# Designing a minibinder against an ArsR family regulator

The target is a DNA-binding transcriptional regulator of the ArsR family from Spinactinospora alkalitolerans, possibly just one domain of the protein. Its binding site spans a helical surface and neighbouring strands, where small nonpolar side chains sit among arginines and other polar residues.

The target sequence is: MLTSEQRLSAIQRLGRALADPTRCRLLLALLDGPAYPAQVAEQLGLTRQNVSNHLACLRECGLVTATAHGRQVSYALVDASLAHALEDLLDVVWGVAADHVPPGETVPVRAG

The starting binder, 94 residues long, is: SKKIKEKAKKRLDILDLALEYAKKNGTTALTALNNVTVTKDGTTTSAGELKKLLTDDEDDDLYDLMMMAASLGNNQEEYEAIAKVIRDIMAEDQ

Folding the sequences together gives this model.
Amino acid sequence: MLTSEQRLSAIQRLGRALADPTRCRLLLALLDGPAYPAQVAEQLGLTRQNVSNHLACLRECGLVTATAHGRQVSYALVDASLAHALEDLLDVVWGVAADHVPPGETVPVRAG
Amino acid sequence: SKKIKEKAKKRLDILDLALEYAKKNGTTALTALNNVTVTKDGTTTSAGELKKLLTDDEDDDLYDLMMMAASLGNNQEEYEAIAKVIRDIMAEDQ
């Protein structure tokens, strides 16, 4: 069980990573499973060195793991809980809540 | 062969400098390589010079391994495992 201080630290690390557009795109790309920097770079239209740089930062933050396979390094989300959290965040941020209010209308207050 | 060994030595030295800076300052070796000046034994190496040394080589696989190693912060055991992979690969390339 995490202490309150540990909970704050964990969520702040995720927030700092998500604030960087490139790191955010990388985390989302890894939802499909482990990937090599070359694959992600091609997918996102970024240089391989730039991708590797950002993935290293995400590893230091504790959000991804890296595995060496001979000369190549693959990266994956640190665990399934992070993947589920990102998917849940997408459900919220993708505008499920924001797109439910038609432009120019006020949503009635349900509790009050 | 001599050229390969010289490149390997320089890259490992750069990684060591960045890791020492990161340990001292509570940051990452990658931050050291991109944004700061590091000093070891009276020699000062700028972020730009470190970045150039890492990017002048066309070996992208080695670059990925070094960036992985640079991310390890204070995890000495994982660093040593990756450093061994880097040394083994460089020895095999001769």
């Amino acid at each position: 069980m995490l202490t309150s201080e540990q909970r704050l630290s964990a969520i702040q690390r995720l927030g700092r990573a998500l604030a960087d557009p490139t790191r955010c795109r990388l985390l989302l790309a890894l939802l499909d499973g482990p990937a090599y920097p070359a694959q992600v770079a091609e997918q996102l239209g970024l240089t391989r060195q730039n991708v590797s740089n950002h993935l290293a930062c995400l590893r230091e933050c504790g959000l991804v793991t890296a595995t060496a396979h001979g000369r190549q390094v693959s990266y994956a989300l640190v665990d399934a809980s992070l993947a589920h959290a990102l998917e849940d965040l997408l459900d919220v941020v993708w505008g499920v809540a924001a797109d439910h209010v038609p432009p120019g209308e006020t949503v009635p207050v349900r509790a009050g | 062969s001599k050229k390969i060994k010289e490149k390997a030595k320089k890259r490992l030295d750069i990684l060591d400098l960045a890791l020492e800076y990161a340990k001292k300052n509570g940051t990452t070796a990658l931050t050291a390589l991109n944004n700061v000046t590091v000093t070891k034994d009276g020699t000062t190496t700028s972020a730009g010079e470190l970045k150039k040394l890492l990017t002048d080589d066309e070996d992208d696989d080695l670059y990925d391994l070094m960036m992985m190693a640079a991310s390890l912060g204070n995890n000495q055991e994982e660093y040593e495992a990756i450093a061994k992979v880097i040394r083994d690969i460089m020895a095999e390339d001769q």

All structures and binding outcomes here come from computation, not measurement. Each variant mutates the running best, which at first is the starting binder.

1. Following Asp61Glu, how does the binder compare with the running best? Asp61, in its fourth helix, forms a salt bridge with the target's Arg48 and rests against Arg71. Predicted binding is comparable, so the mutation is not kept. The longer glutamate still meets Arg71 but loses the salt bridge, which suggests that this pairing is dispensable.

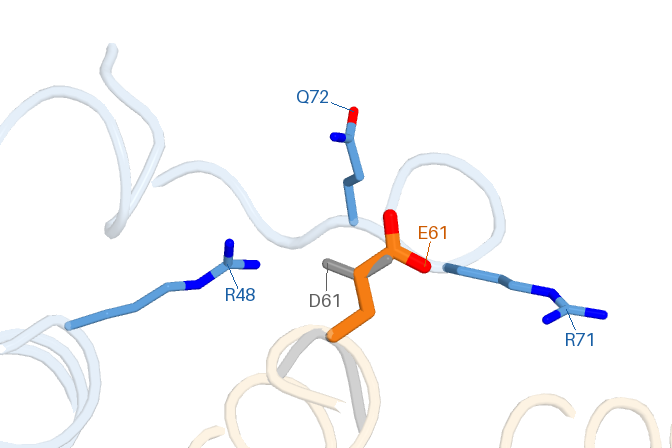
Asp61Glu near the target's Arg48 and Arg71, with the old side chain gray, the new one orange and target residues blue. Only one of the repeated predictions is pictured each time, with dashes for its possible hydrogen bonds; the text follows the consensus of the predictions, so the two can differ.

2. What impact do Leu19Val and Met68Leu have on binding? Leu19 has no lasting contact with the target, while Met68 lies against its Ala66 and Val73. The predicted impact is negligible, and neither is retained. Val19 stays out of the interface and Leu68 reaches the same partners, so another greasy side chain seems adequate here.

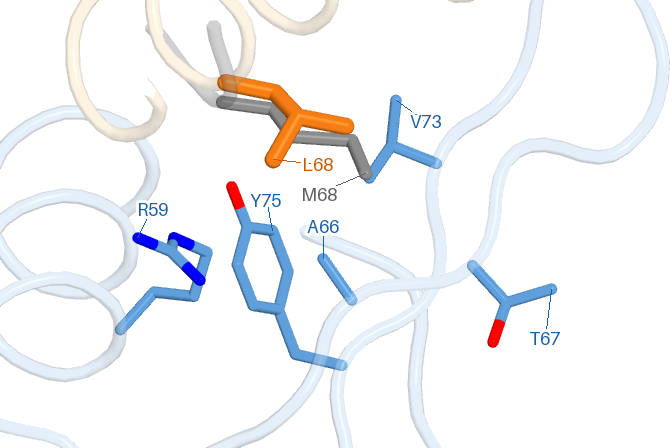
Met68Leu beside the target's Ala66 and Val73.

3. How does Thr28Lys alter recognition of the target? This loop threonine leans on the target's Glu60. Modelled recognition is essentially unchanged, and the running best stands. The lysine ends up near the target's Arg23, a like charge, while the binder's Thr27 picks up hydrogen bonds to Glu60. The two effects may cancel.

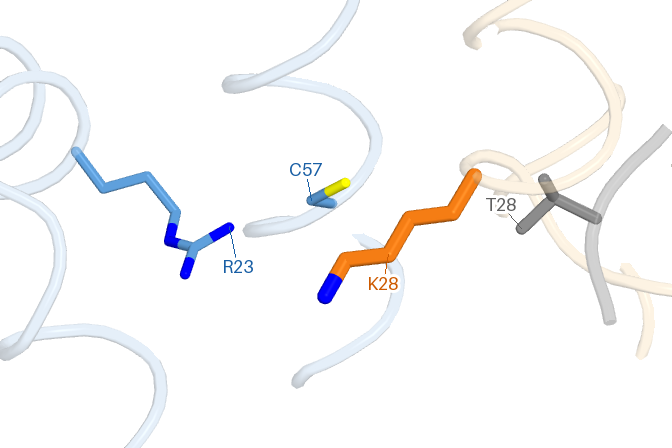
Thr28Lys near the target's Arg23 and Cys57, with the old binder laid onto the new pose.

4. How does Val85Lys compare with the running best? Val85, in the fifth helix, only grazes the target's Ala68 and Gly70. The variant is expected to bind about as well and is set aside. Lysine does settle against Ala68, but extra contact at the rim apparently adds little.

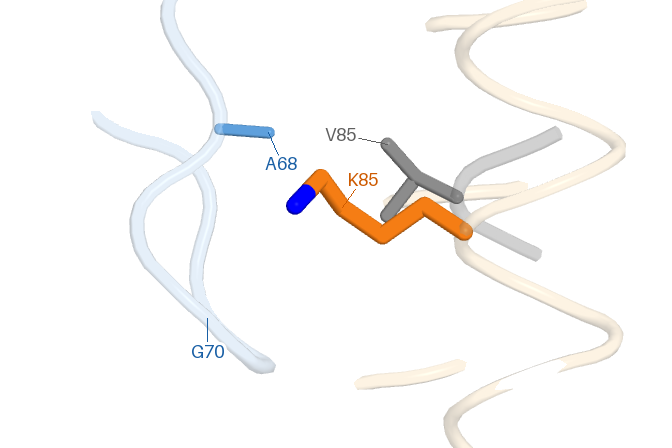
Val85Lys with the target's Ala68 and Gly70.

5. What is the effect of Asp61Pro with Tyr63Phe? Asp61 engages the target's Arg48 and Arg71, and Tyr63 covers its Gln49 and Ser52. The predicted effect is negative, so both are dropped. Phenylalanine keeps the tyrosine's partners and adds Arg48, whereas proline loses the salt bridge and scarcely reaches Arg71. Glutamate lost that bridge harmlessly, so proline's rigid backbone or the missing tyrosine hydroxyl may matter more.

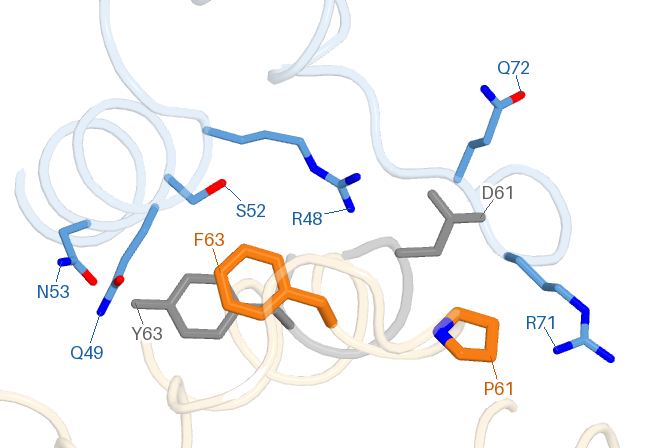
Tyr63Phe and Asp61Pro around the target's Arg48, Gln49, Ser52 and Arg71.

6. Does Arg11Lys change how the binder recognises the target? Arg11 sits in the first helix, with no persistent target contact. Recognition is predicted to stay much the same, and arginine remains. Lysine preserves the charge and makes no steady contact either, leaving the interface little to respond to.

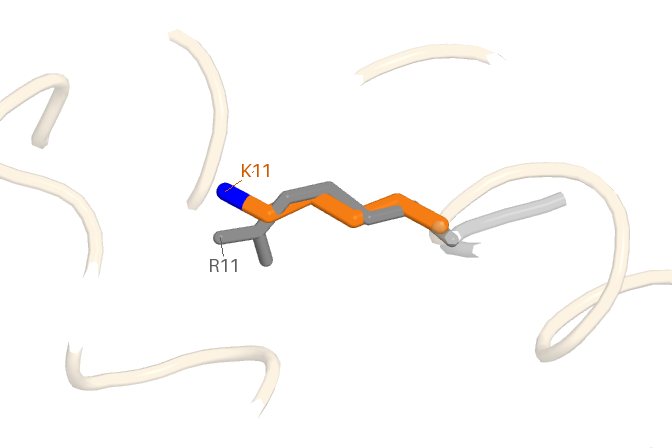
Arg11Lys, with no target residue close enough to be drawn.

7. With Met68Leu and Leu72Val, how does binding compare? Met68 contacts the target's Ala66 and Val73, and Leu72, just past the fourth helix, presses on its Arg59. Computed binding is similar, so the running best holds. Leu68 again keeps both partners, while Val72 nearly lets go of Arg59, hinting that the leucine's contact there contributes little.

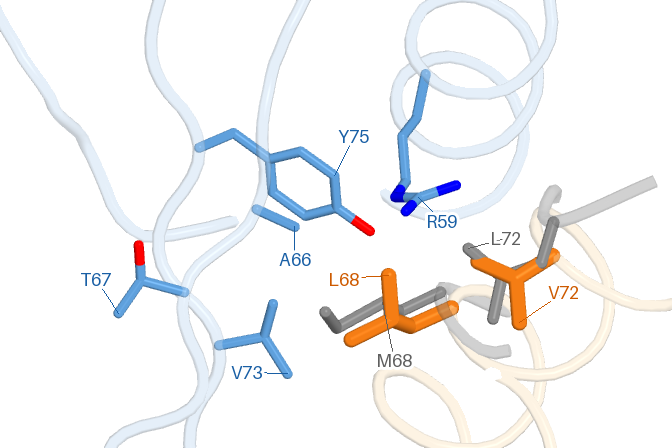
Met68Leu and Leu72Val near the target's Arg59, Ala66 and Val73.

8. How would you describe the impact of Asp64Tyr? Asp64 forms a salt bridge with the target's Arg48, hydrogen-bonds to Ser52 and nestles against Pro37 and Val73. The predicted impact is strongly negative, and the variant is discarded. No reliable bound arrangement emerges. A bulky, neutral ring probably cannot fit a spot where a short carboxylate satisfies both a charge and a hydroxyl.

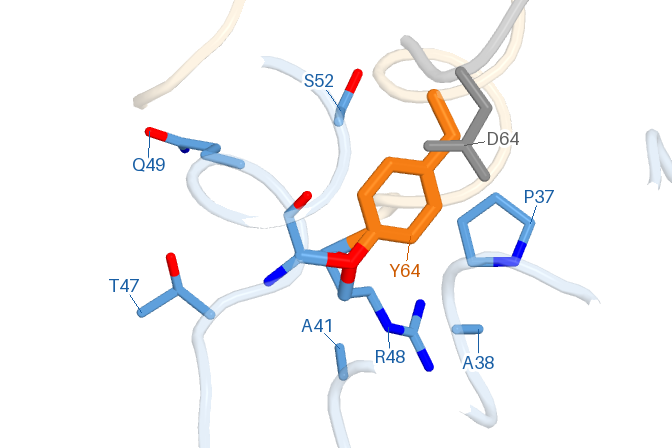
Asp64Tyr among target residues including Pro37, Arg48 and Ser52.

9. What does Met67Asn do to recognition? Met67, in the fourth helix, lies over the target's Ser52. Predicted recognition worsens, so methionine stays. The binder's placement becomes uncertain, leaving no contacts to interpret. A short, polar amide may be a poor substitute for a flexible nonpolar chain that can spread across the target's helix.

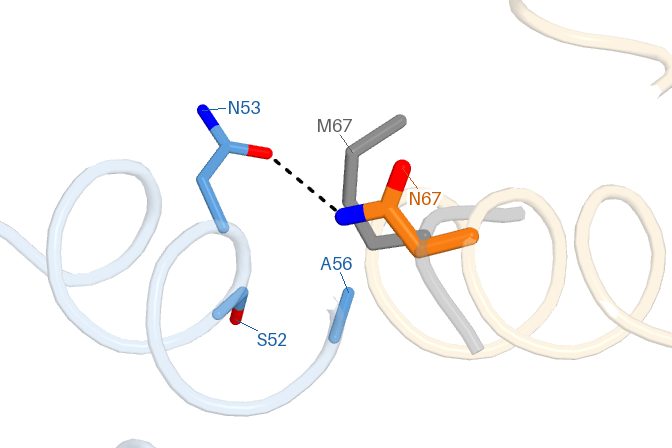
Met67Asn facing the target's Ser52, Asn53 and Ala56.

10. After Tyr63Lys and Met67His, how does the binder measure up? Tyr63 touches the target's Gln49, and both residues touch its Ser52. The variant is predicted to bind far worse and goes no further. It finds no convincing position on the target. Losing nonpolar cover and adding positive charge near the target's Arg48 could both hurt, but their shares cannot be separated.

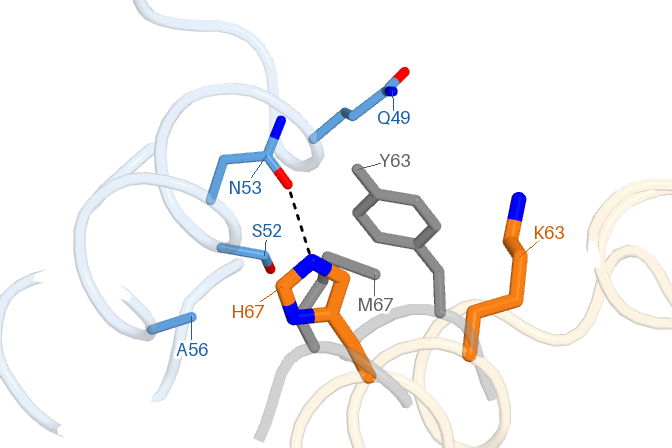
Met67His and Tyr63Lys near the target's Gln49, Ser52 and Asn53.

11. What impact does Thr55Val have together with Asp61Pro? Thr55, in the third helix, meets the target's Gln49, while Asp61 contacts its Arg48 and Arg71. The computed impact is severely negative, and both are rejected. The complex has no dependable geometry. Proline at 61 has now appeared in two weaker predictions, which makes it suspect, although it had company each time.

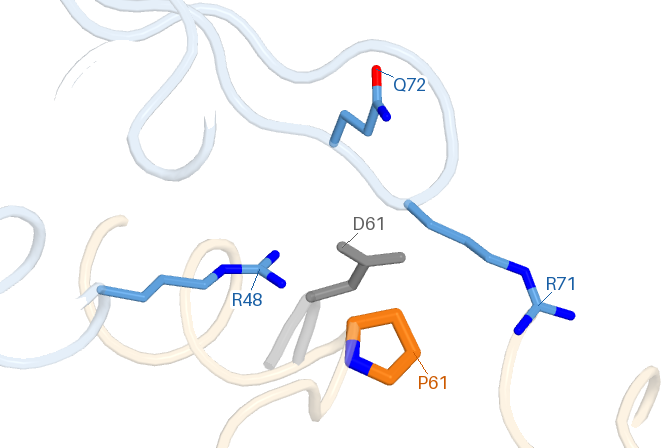
Asp61Pro beside the target's Arg48 and Arg71.

12. How does Leu72Ala alter recognition? Leu72 rests on the target's Arg59. Predicted recognition improves, and this becomes the running best. Alanine itself hardly touches Arg59, but the binder's Met68 gains a backbone hydrogen bond to it, and Met67 extends onto the target's Asn53 and Ala56. Removing bulk may let the fourth helix seat more closely. Valine, tried alongside Met68Leu, was perhaps not small enough.

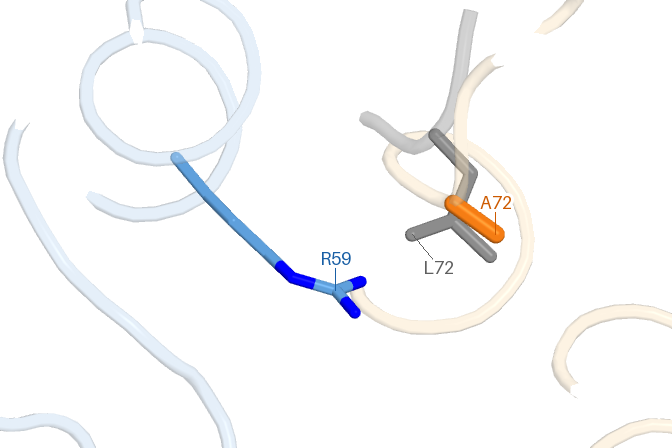
Leu72Ala next to the target's Arg59.

13. How does a variant with Leu30Ser and Met68Leu compare with the new running best? Leu30, in the second helix, covers the target's Ala56, Cys57 and Glu60. Met68 now spans the target's Ala66, Thr67, Ala68 and Val73, with a backbone hydrogen bond to Arg59. Expected binding is much worse, so neither is kept. Ser30 leaves its patch to hydrogen-bond with the target's Asn53, and Leu68 retains only Val73 and a plain contact with Arg59. Earlier tolerance of Met68Leu points toward the serine, but methionine has more to lose in this background.

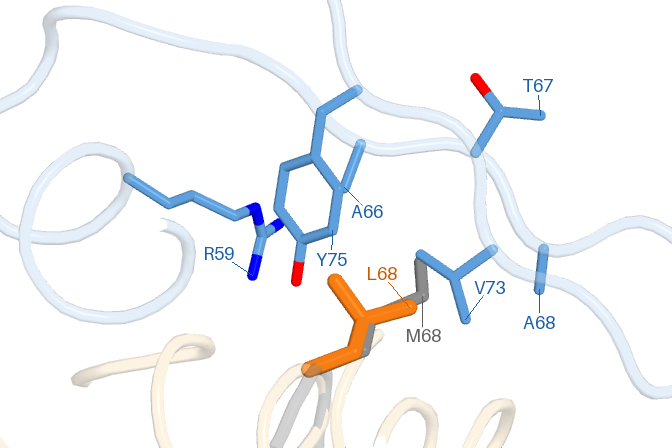
Met68Leu among the target's Arg59, Ala66, Thr67, Ala68 and Val73.

14. What is the effect of Asp57Ile with Leu65Ala? Asp57, in a loop, brushes the target's Gln49, and Leu65 fits against its Arg71 and Val73. The predicted effect is strongly negative, and the pair is abandoned. Ile57 makes no lasting contact and Ala65 only skims Val73. New salt bridges from the binder's Asp59 and Asp61 to Arg71 do not compensate. Lost packing at 65 is a plausible cause, though the loop mutation may contribute.

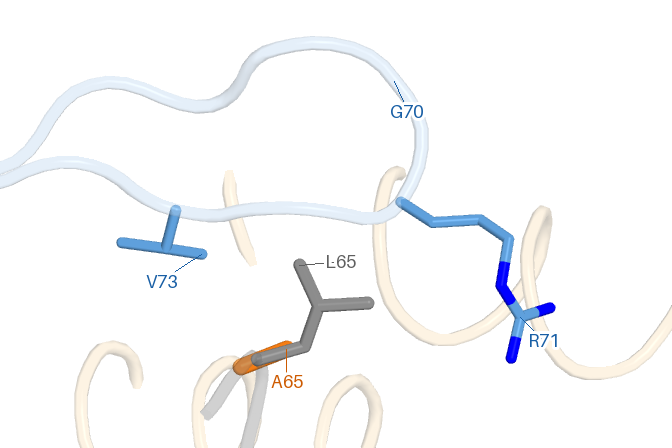
Leu65Ala near the target's Arg71 and Val73.

15. How do Asp59Tyr and Met67Ser affect recognition? The binder's Asp59 is only lightly in touch with the target's Arg48, whereas Met67 stretches across its Ser52, Asn53 and Ala56. Modelled recognition deteriorates sharply, and the running best is unchanged. No trustworthy binding mode appears. This fits the earlier difficulty with polar residues at 67, but the tyrosine cannot be cleared.

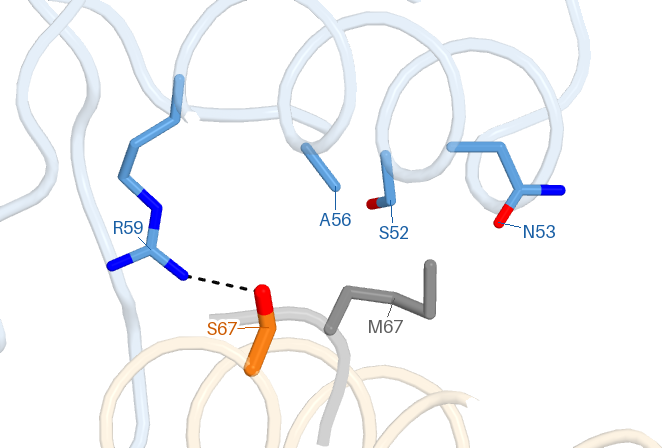
Met67Ser opposite the target's Ser52, Asn53 and Ala56.

16. Following Thr28Ser and Ala83Val, how does the binder compare? Thr28 now both touches and hydrogen-bonds to the target's Glu60, while Ala83 has no steady target contact. It is predicted to bind better, and both mutations join Leu72Ala in the running best. Serine keeps the hydrogen bond without the packing, and Val83 remains off the interface. These contacts do not explain the gain, and neither mutation can take sole credit.

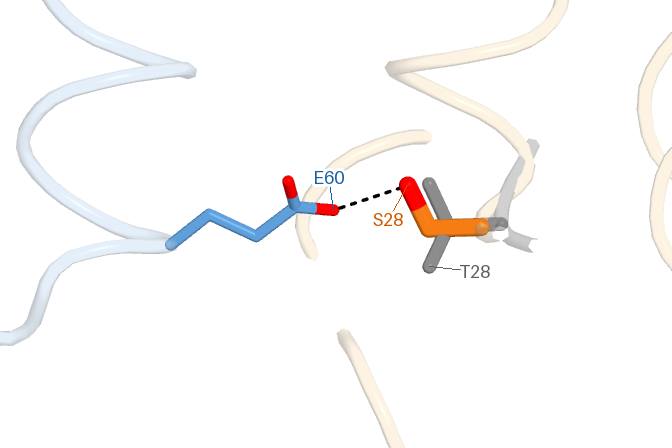
Thr28Ser with the target's Glu60.

17. What impact do Met68Asp and Glu92Tyr have? Met68 lies along the target's strands from Ala66 to Ala68 and Val73, its backbone bonded to Arg59, and Glu92 forms a salt bridge with the target's Arg71. The predicted impact is heavily negative, so both are left behind. The binder no longer has a well-defined place. Putting a charge on a nonpolar patch is probably costly, and removing Arg71's partner may add to it.

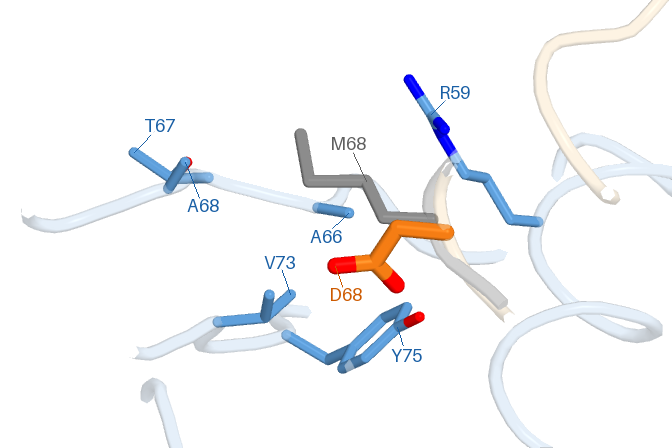
Met68Asp near the target's Arg59, Ala66 and Val73, with the variant laid onto the earlier design's pose.

18. How does Glu58Trp alter recognition? Glu58, in the loop before the fourth helix, makes only glancing contact with the target's Gln49. Predicted recognition becomes far worse, and glutamate stays. Tryptophan finds no stable partner, and the binder's Asp60 gains contact with the target's Arg48, so the contacts offer little explanation. The large ring might disturb the loop, or its negative charge might matter near Arg48.

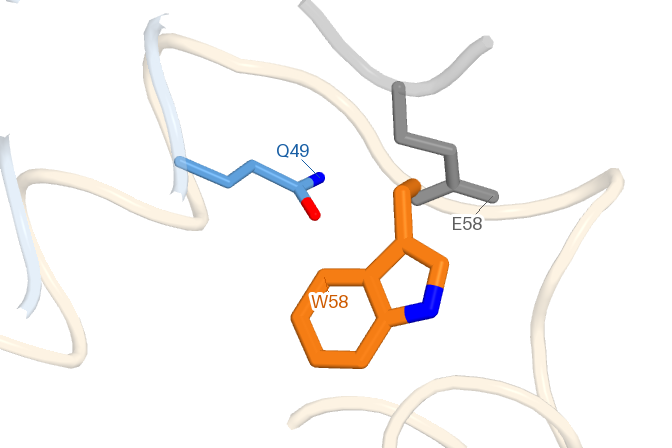
Glu58Trp near the target's Gln49.

The best design overall is variant 16, carrying Thr28Ser, Leu72Ala and Ala83Val. It is predicted to bind far better than the starting binder, with a confidently modelled interface.

Its sequence is: SKKIKEKAKKRLDILDLALEYAKKNGTSALTALNNVTVTKDGTTTSAGELKKLLTDDEDDDLYDLMMMAASAGNNQEEYEAIVKVIRDIMAEDQ

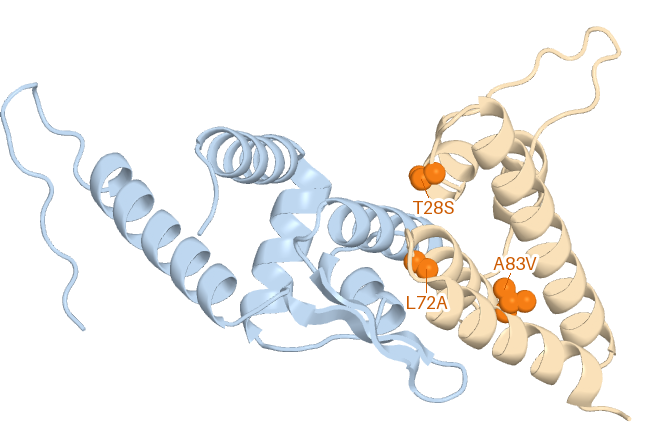
The final complex, with the target pale blue, the binder pale orange and side chains that differ from the start as orange spheres.

What does this target want? The predictions favor an interface built on the binder's fourth helix, with a short acidic residue at 64 to meet the target's Arg48 and Ser52. Around it they favor nonpolar cover: Met67 over the target's Ser52 and Asn53, Leu65 and Met68 against its strands at Val73, and Leu30 over its Ala56 and Cys57. Tyr63 adds an aromatic face at the target's Gln49. The evidence is clearest at 64 and 67, which were mutated alone.

At the edges, the favored design has a small residue at 72 and a hydroxyl at 28 for the target's Glu60. The binder's Ser71 and Glu78 engage the target's Arg59, and Glu92 pairs with its Arg71, though none of these was tested alone. The predictions argue against bulky rings at 58 and 64 and polar residues at 67. More tentatively, they discourage proline at 61, charge at 68, and shrinking the leucines at 30 and 65.